The target is an RNA polymerase sigma-70 region 2 domain-containing protein from Sphingomonadales, possibly just one domain of it. The binding site was a helical surface running from R20 to A31 and from D48 to H59.

Target sequence: MRADGVTLGRLMAEAQRGDRRAYAQLLQECAGWLKRFYGRRVPPCQIDDLIQETLMSVHGKRATYDPTRPFLPWLAAIARCSPSAPMAQI

Starting nanobody: QVQLVESGGGLAQAGGSLRLSCAASGRTRSLKSMAWFRQPPGKEREFVAAGLRMIDFTYYADSVKGRFTISRDNAKNTVYLQMNSLKPEDTAVYYCAASPLFSLDDEELYAYWGQGTQVTVSS

This is the structural model for those sequences.
């Protein structure tokens, strides 16, 4: 079953409060979402490296997510601005 | 497609230290987490510690927090377990495990396992 944006936001909020299992689940679900996101934007050979780079950014910025706001727009913003993404300079 | 090889086990005195190593080889770029589990004599295998490969995030069983430290060297595809303040209760076969998933203490999510290394802590 694919987690939705409301579920992902809840998992991140739980992770922000110290739930390490929720964080591991969040990272796993984000990886799946990012695979679909990049799958329509970049060649297949780049997808895994971009997912890893984006998840490292998610980790570094995890305290900046506002749990009262939608999660997927926050994730998409990080994914579009990833340093190695083709559109990072635009 | 991933092989794991543990080393560094042996005999220690209570209060002593040991450092375990687990070298991964093969298609290691797919791995997202690595962990240590242990099986004490006559008991079920239990979680010890986990770390994510590319993210600085670690997780410990309560029984080892503050005494054991998991670390990694991504260039060598190796994970370590520094075991300090050893107790006889730490006596077990220690297993390295790896997962293509972001897993912590959920043993079922670990796809690859080493053969184990014996750690014995005497009084």

Numbering is sequential along each chain, not by an antibody scheme. All structures and effects on binding here came from computation, not experiment.

At the start, the binder's CDR2 lay against target R20, Y23, L27, Q52, L55, M56 and H59, while CDR3 met R20, R21, A24, L27, Q28 and L55. In CDR1, R29 formed a salt bridge with target D49. Each round mutated the best design so far, the parent, and mutations always refer to the binder.

Round 1 tried F102Y, and predicted affinity was essentially unchanged. Like phenylalanine, this CDR3 tyrosine rested against target L27, Q28 and L55 and kept the backbone hydrogen bond to Q28. The hydroxyl seemed to fit without adding anything, and the parent stayed.

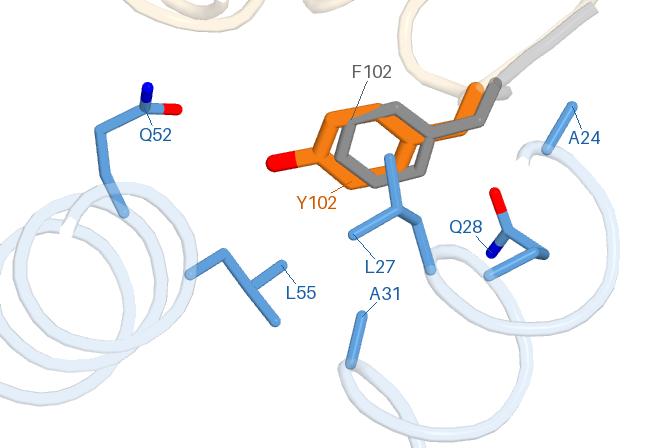
F102Y beside target L27, Q28 and L55, with the old side chain gray, the new one orange and target residues blue. The close-ups each come from a single predicted structure, whose polar contacts are dashed; a bond that most other predictions lack is treated as absent in the text.

Round 2 paired R53S with L101I, and the predicted effect was strongly negative. In the parent, R53 hydrogen-bonded to target Q52 and L101 leaned on Q28, but the variant could not be placed reliably. Serine has little reach, and isoleucine branches closer to the backbone than leucine, so either could have contributed.

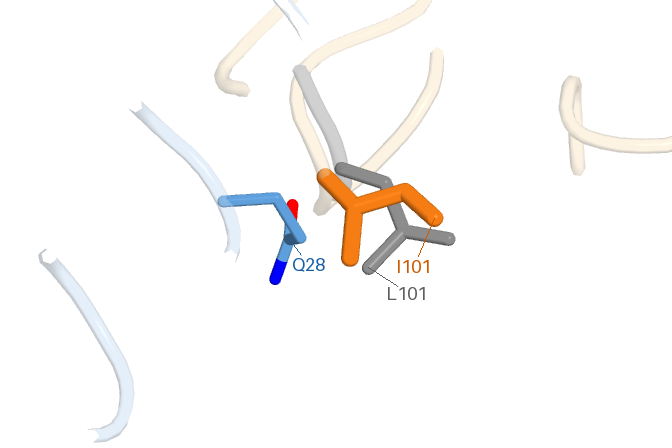
L101I near target Q28, with the variant overlaid on the parent's pose.

M54K and F57I, in round 3, gave lower predicted affinity. Position 54 traded its nonpolar contact with target M56 for one with Q52. Isoleucine at 57 kept target Y23 and reached H59, but gave up R20. Losing the methionine pairing or the flat ring against the arginine could explain the drop.

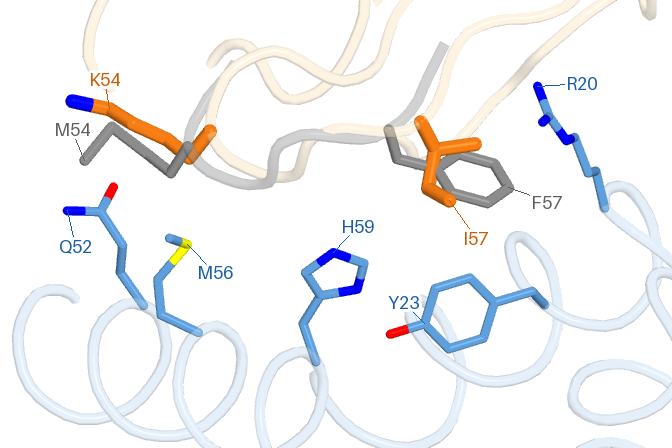
M54K and F57I among target R20, Y23, Q52, M56 and H59.

Round 4 combined I55M and T58W, with a neutral predicted effect. Methionine covered target L27, L55 and H59 just as isoleucine had, suggesting that another hydrophobic side chain of similar size could serve. Tryptophan only grazed target R20, where T58 had made a backbone hydrogen bond. Neither mutation was kept.

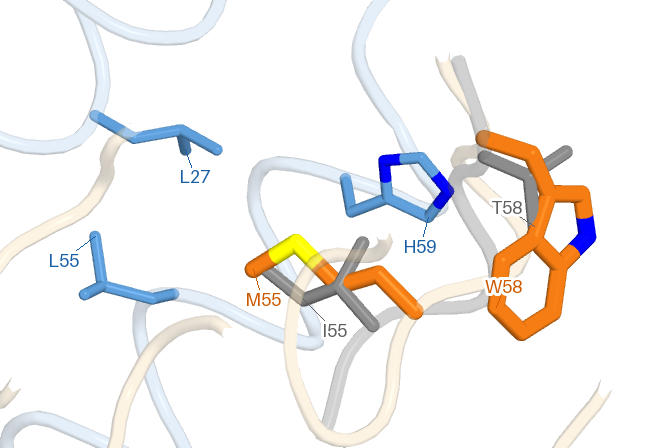
I55M and T58W with target L27, L55 and H59.

With I55S and F57E in round 5, predicted affinity was far lower. No dependable binding mode remained. I55 had covered target L27, L55 and H59, and F57 had covered R20 and Y23, so a small polar group and a charge probably removed too much hydrophobic surface between them.

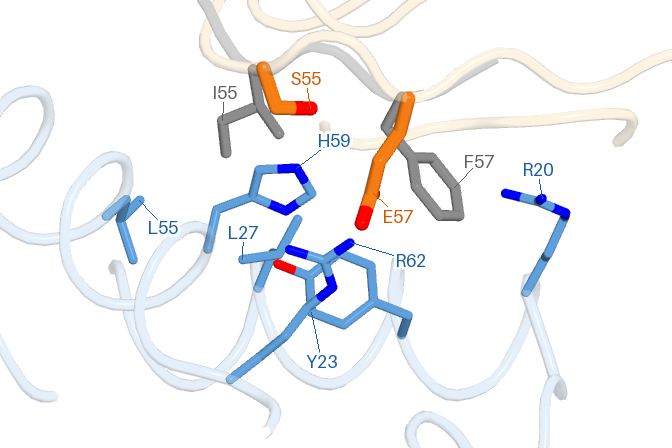
I55S and F57E superimposed on the parent's pose, near target R20, Y23, L27, L55 and H59.

Round 6 made the single mutation D56G, and the predicted effect was large and negative. The model no longer settled on a convincing complex. D56 had bonded to target H59 through the backbone, which glycine could also do in principle. My inference is that glycine made CDR2 too flexible to hold its shape.

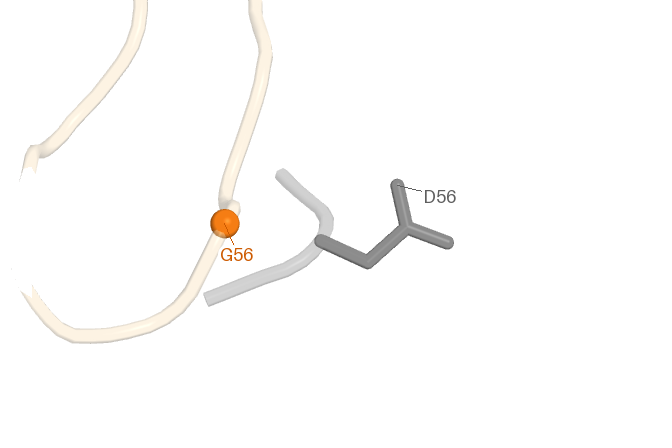
D56G, with no target residue near enough to be drawn.

R53T and D56L followed in round 7 and left predicted affinity about level. The hydrogen bonds to target Q52 and H59 both disappeared, and binder I55 slipped off L27, while L104 picked up target R21. Evidently neither the arginine nor the aspartate was indispensable, although the pair was not adopted.

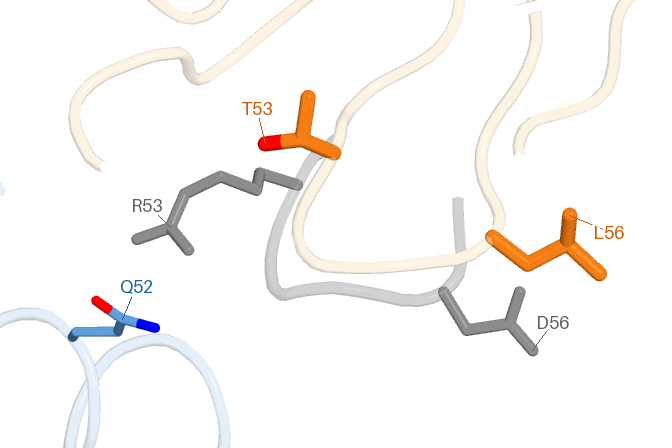
R53T and D56L near target Q52.

Round 8 tested L109K in CDR3, and predicted affinity was higher. Neither leucine nor lysine made lasting contact with the target, so the contacts don't explain the gain. An indirect effect on the loop or its charge is possible. This variant became the parent.

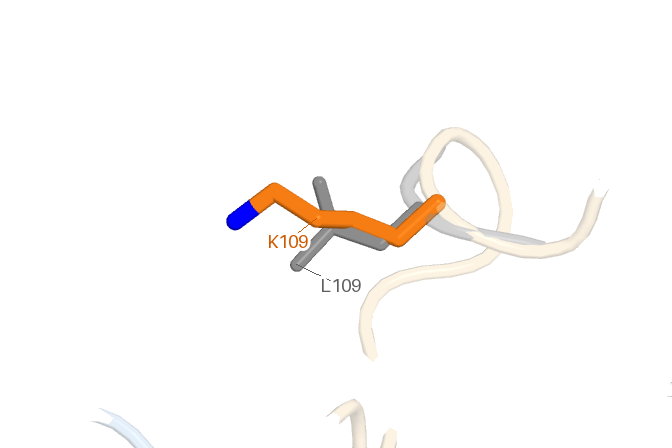
L109K, with no target residue within drawing range.

For T58V with F102A in round 9, the predicted effect was sharply negative. The complex could not be modelled with confidence. Alanine removed the ring that had spanned target L27, Q28 and L55, while valine took away the hydroxyl at 58, whose bond to target R20 had used the backbone. The ring is the likelier cause, but the pair did not isolate it.

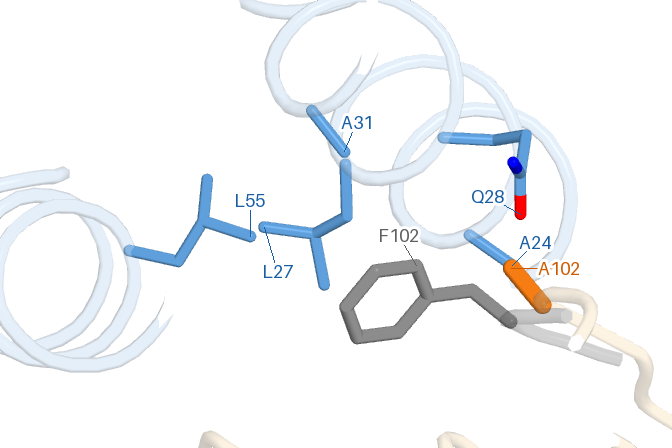
F102A placed on the parent's pose, facing target A24, L27, Q28, A31 and L55.

Round 10 tried F102L alone, and predicted affinity was much lower. Leucine still touched target L27 and L55 but lost Q28, including the backbone hydrogen bond, and the nanobody shifted. Binder I55, L101 and L104 came off L27, Q28 and R20 respectively. New contacts from K32, I55 and F57 to target Q52, M56 and A24 did not compensate. Hydrophobicity alone seemed insufficient here, with an aromatic ring needed to set the pose.

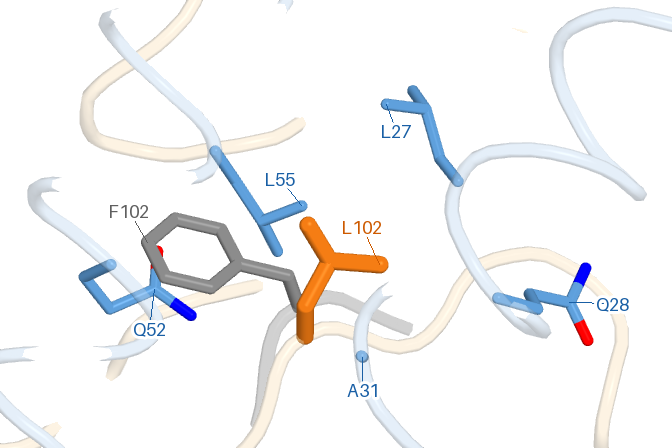
F102L with target L27, Q28, A31, Q52 and L55, the parent overlaid on the new pose.

In round 11, R29N and Y59V had a negative predicted effect. R29 had no stable partner in this parent, and asparagine found none. Y59 had lain against target R20 and hydrogen-bonded to R21, whereas valine kept only the R20 contact, and T58 lost its backbone bond to R20. That points toward the tyrosine, without clearing R29N.

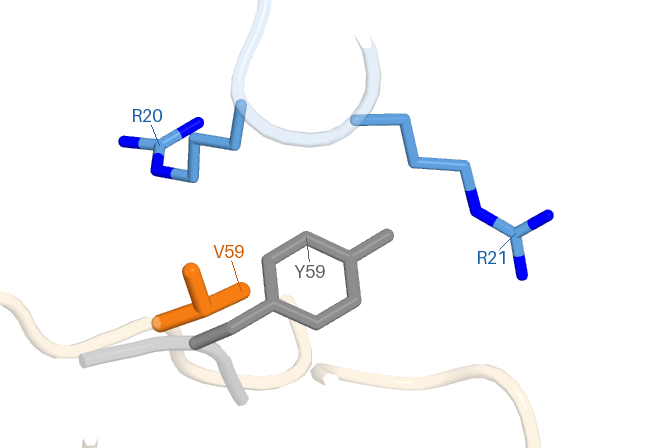
Y59V next to target R20 and R21.

Round 12 brought R29K and F57D, and predicted affinity again came out lower. Position 29 stayed unengaged. Aspartate at 57 left target R20 and Y23 for H59, and T58's bond to R20 was lost, although M54 gained target L55. An acid near an arginine might look attractive, but the ring's broad surface apparently suited this patch better.

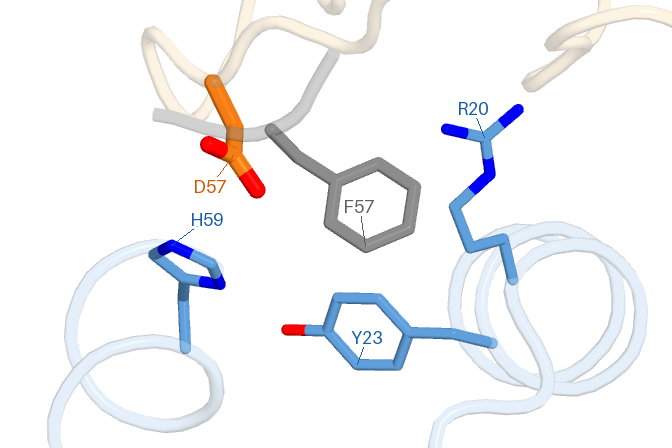
F57D with target R20, Y23 and H59.

Round 13 joined R53V to F102Y, for a positive predicted effect. R53 had only brushed target Q52 in this parent, and valine had no consistent contact. Y102 preserved the phenylalanine's interactions, while binder I55 lost target L27. The contacts offer no clear reason for the gain. F102Y had been neutral in the starting design, which hints at valine or the combination, and both were carried forward.

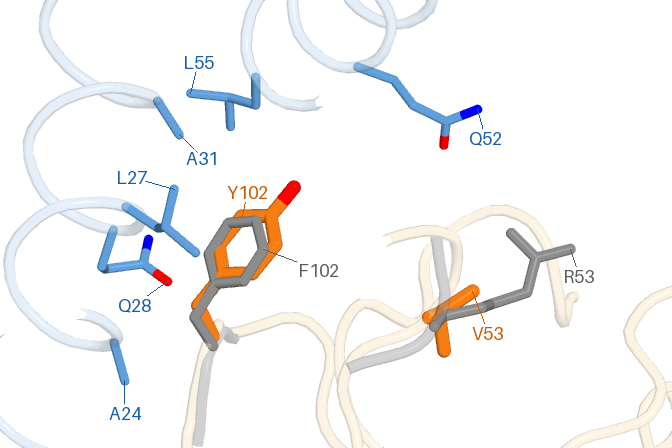
R53V and F102Y with target A24, L27, Q28, A31, Q52 and L55.

K32R and S103T, in round 14, took predicted affinity higher. Arginine in CDR1 settled against target Q52, which lysine had hardly reached, and threonine lightly touched A24, where serine had no steady contact. Q52 also gained hydrogen bonds from Y102 and the V53 backbone, while losing contact with binder M54. Better engagement of this polar residue plausibly helped, though neither mutation was tested alone. The pair joined the parent.

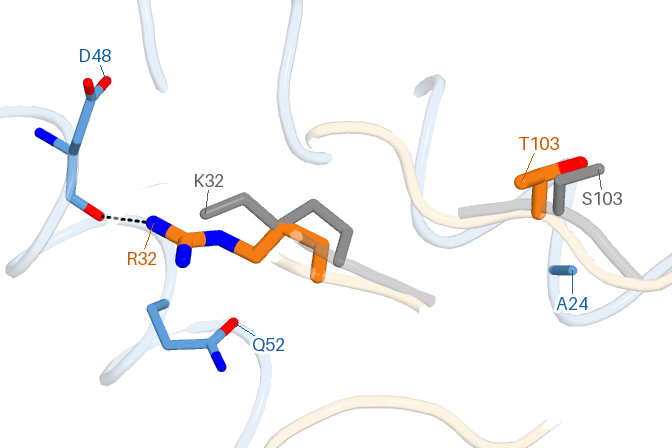
K32R and S103T near target A24, D48 and Q52.

Round 15 tested D56V, with no real change in predicted affinity. Valine kept the backbone bond to target H59, consistent with the aspartate's charge being unnecessary. Around target Q52, the V53 and Y102 hydrogen bonds gave way to one from R32 and a contact from M54. The parent was retained.

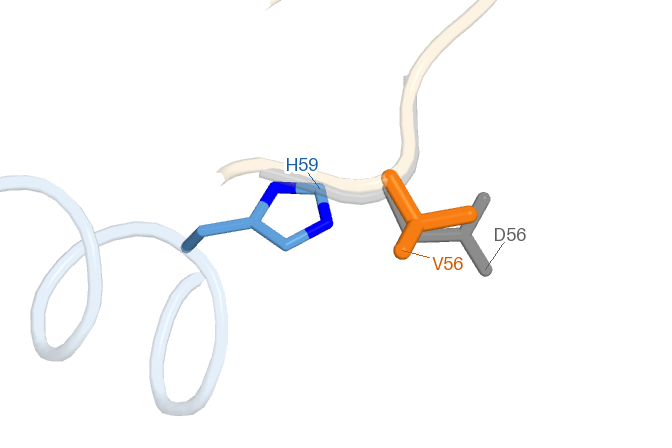
D56V beside target H59.

The predicted effect of R29K in round 16 was negligible. R29 formed the salt bridge with target D49 in this parent, and lysine did not maintain it. That bridge had come and gone between models, so it probably contributed little. The mutation was not kept.

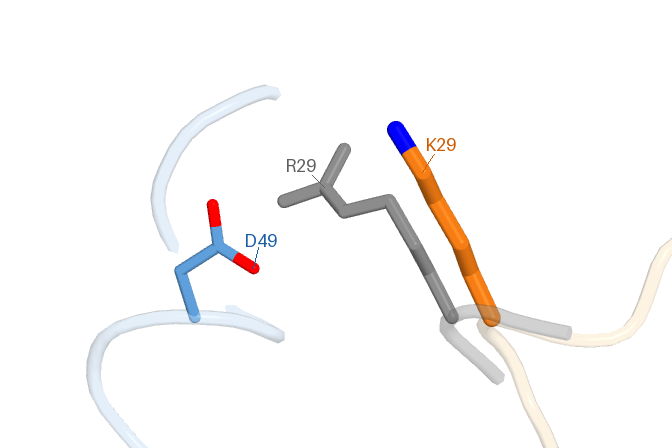
R29K and target D49.

The best design was the one from round 14, carrying K32R, R53V, F102Y, S103T and L109K. Its predicted affinity was far higher than the starting design's, and its interface was modelled with confidence.

Final nanobody: QVQLVESGGGLAQAGGSLRLSCAASGRTRSLRSMAWFRQPPGKEREFVAAGLVMIDFTYYADSVKGRFTISRDNAKNTVYLQMNSLKPEDTAVYYCAASPLYTLDDEEKYAYWGQGTQVTVSS

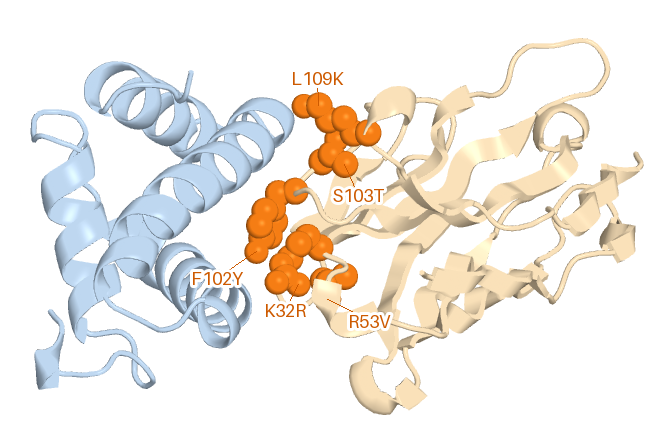
The whole final complex, with the target pale blue, the binder pale orange and the mutated side chains as orange spheres.

For this target, the predictions favored an aromatic ring at binder position 102, either phenylalanine or tyrosine, over target L27, Q28 and L55. In CDR2 they favored methionine at 54 against target M56, isoleucine or methionine at 55 against L55 and H59, phenylalanine at 57 over R20 and Y23, and tyrosine at 59 beside R20 and R21, though that evidence came from paired mutations. L101, L104 and D105 completed the modelled interface at target Q28, R20, A24 and R21.

The predictions also favored lysine at 109, valine at 53 together with Y102, and arginine at 32 near target Q52 together with T103. Position 29 tolerated lysine, and 56 tolerated valine or leucine. What they disfavored was glycine at 56, losing the ring at 102, the R53S and L101I pair, and combinations that put polar or charged side chains at 54, 55 or 57.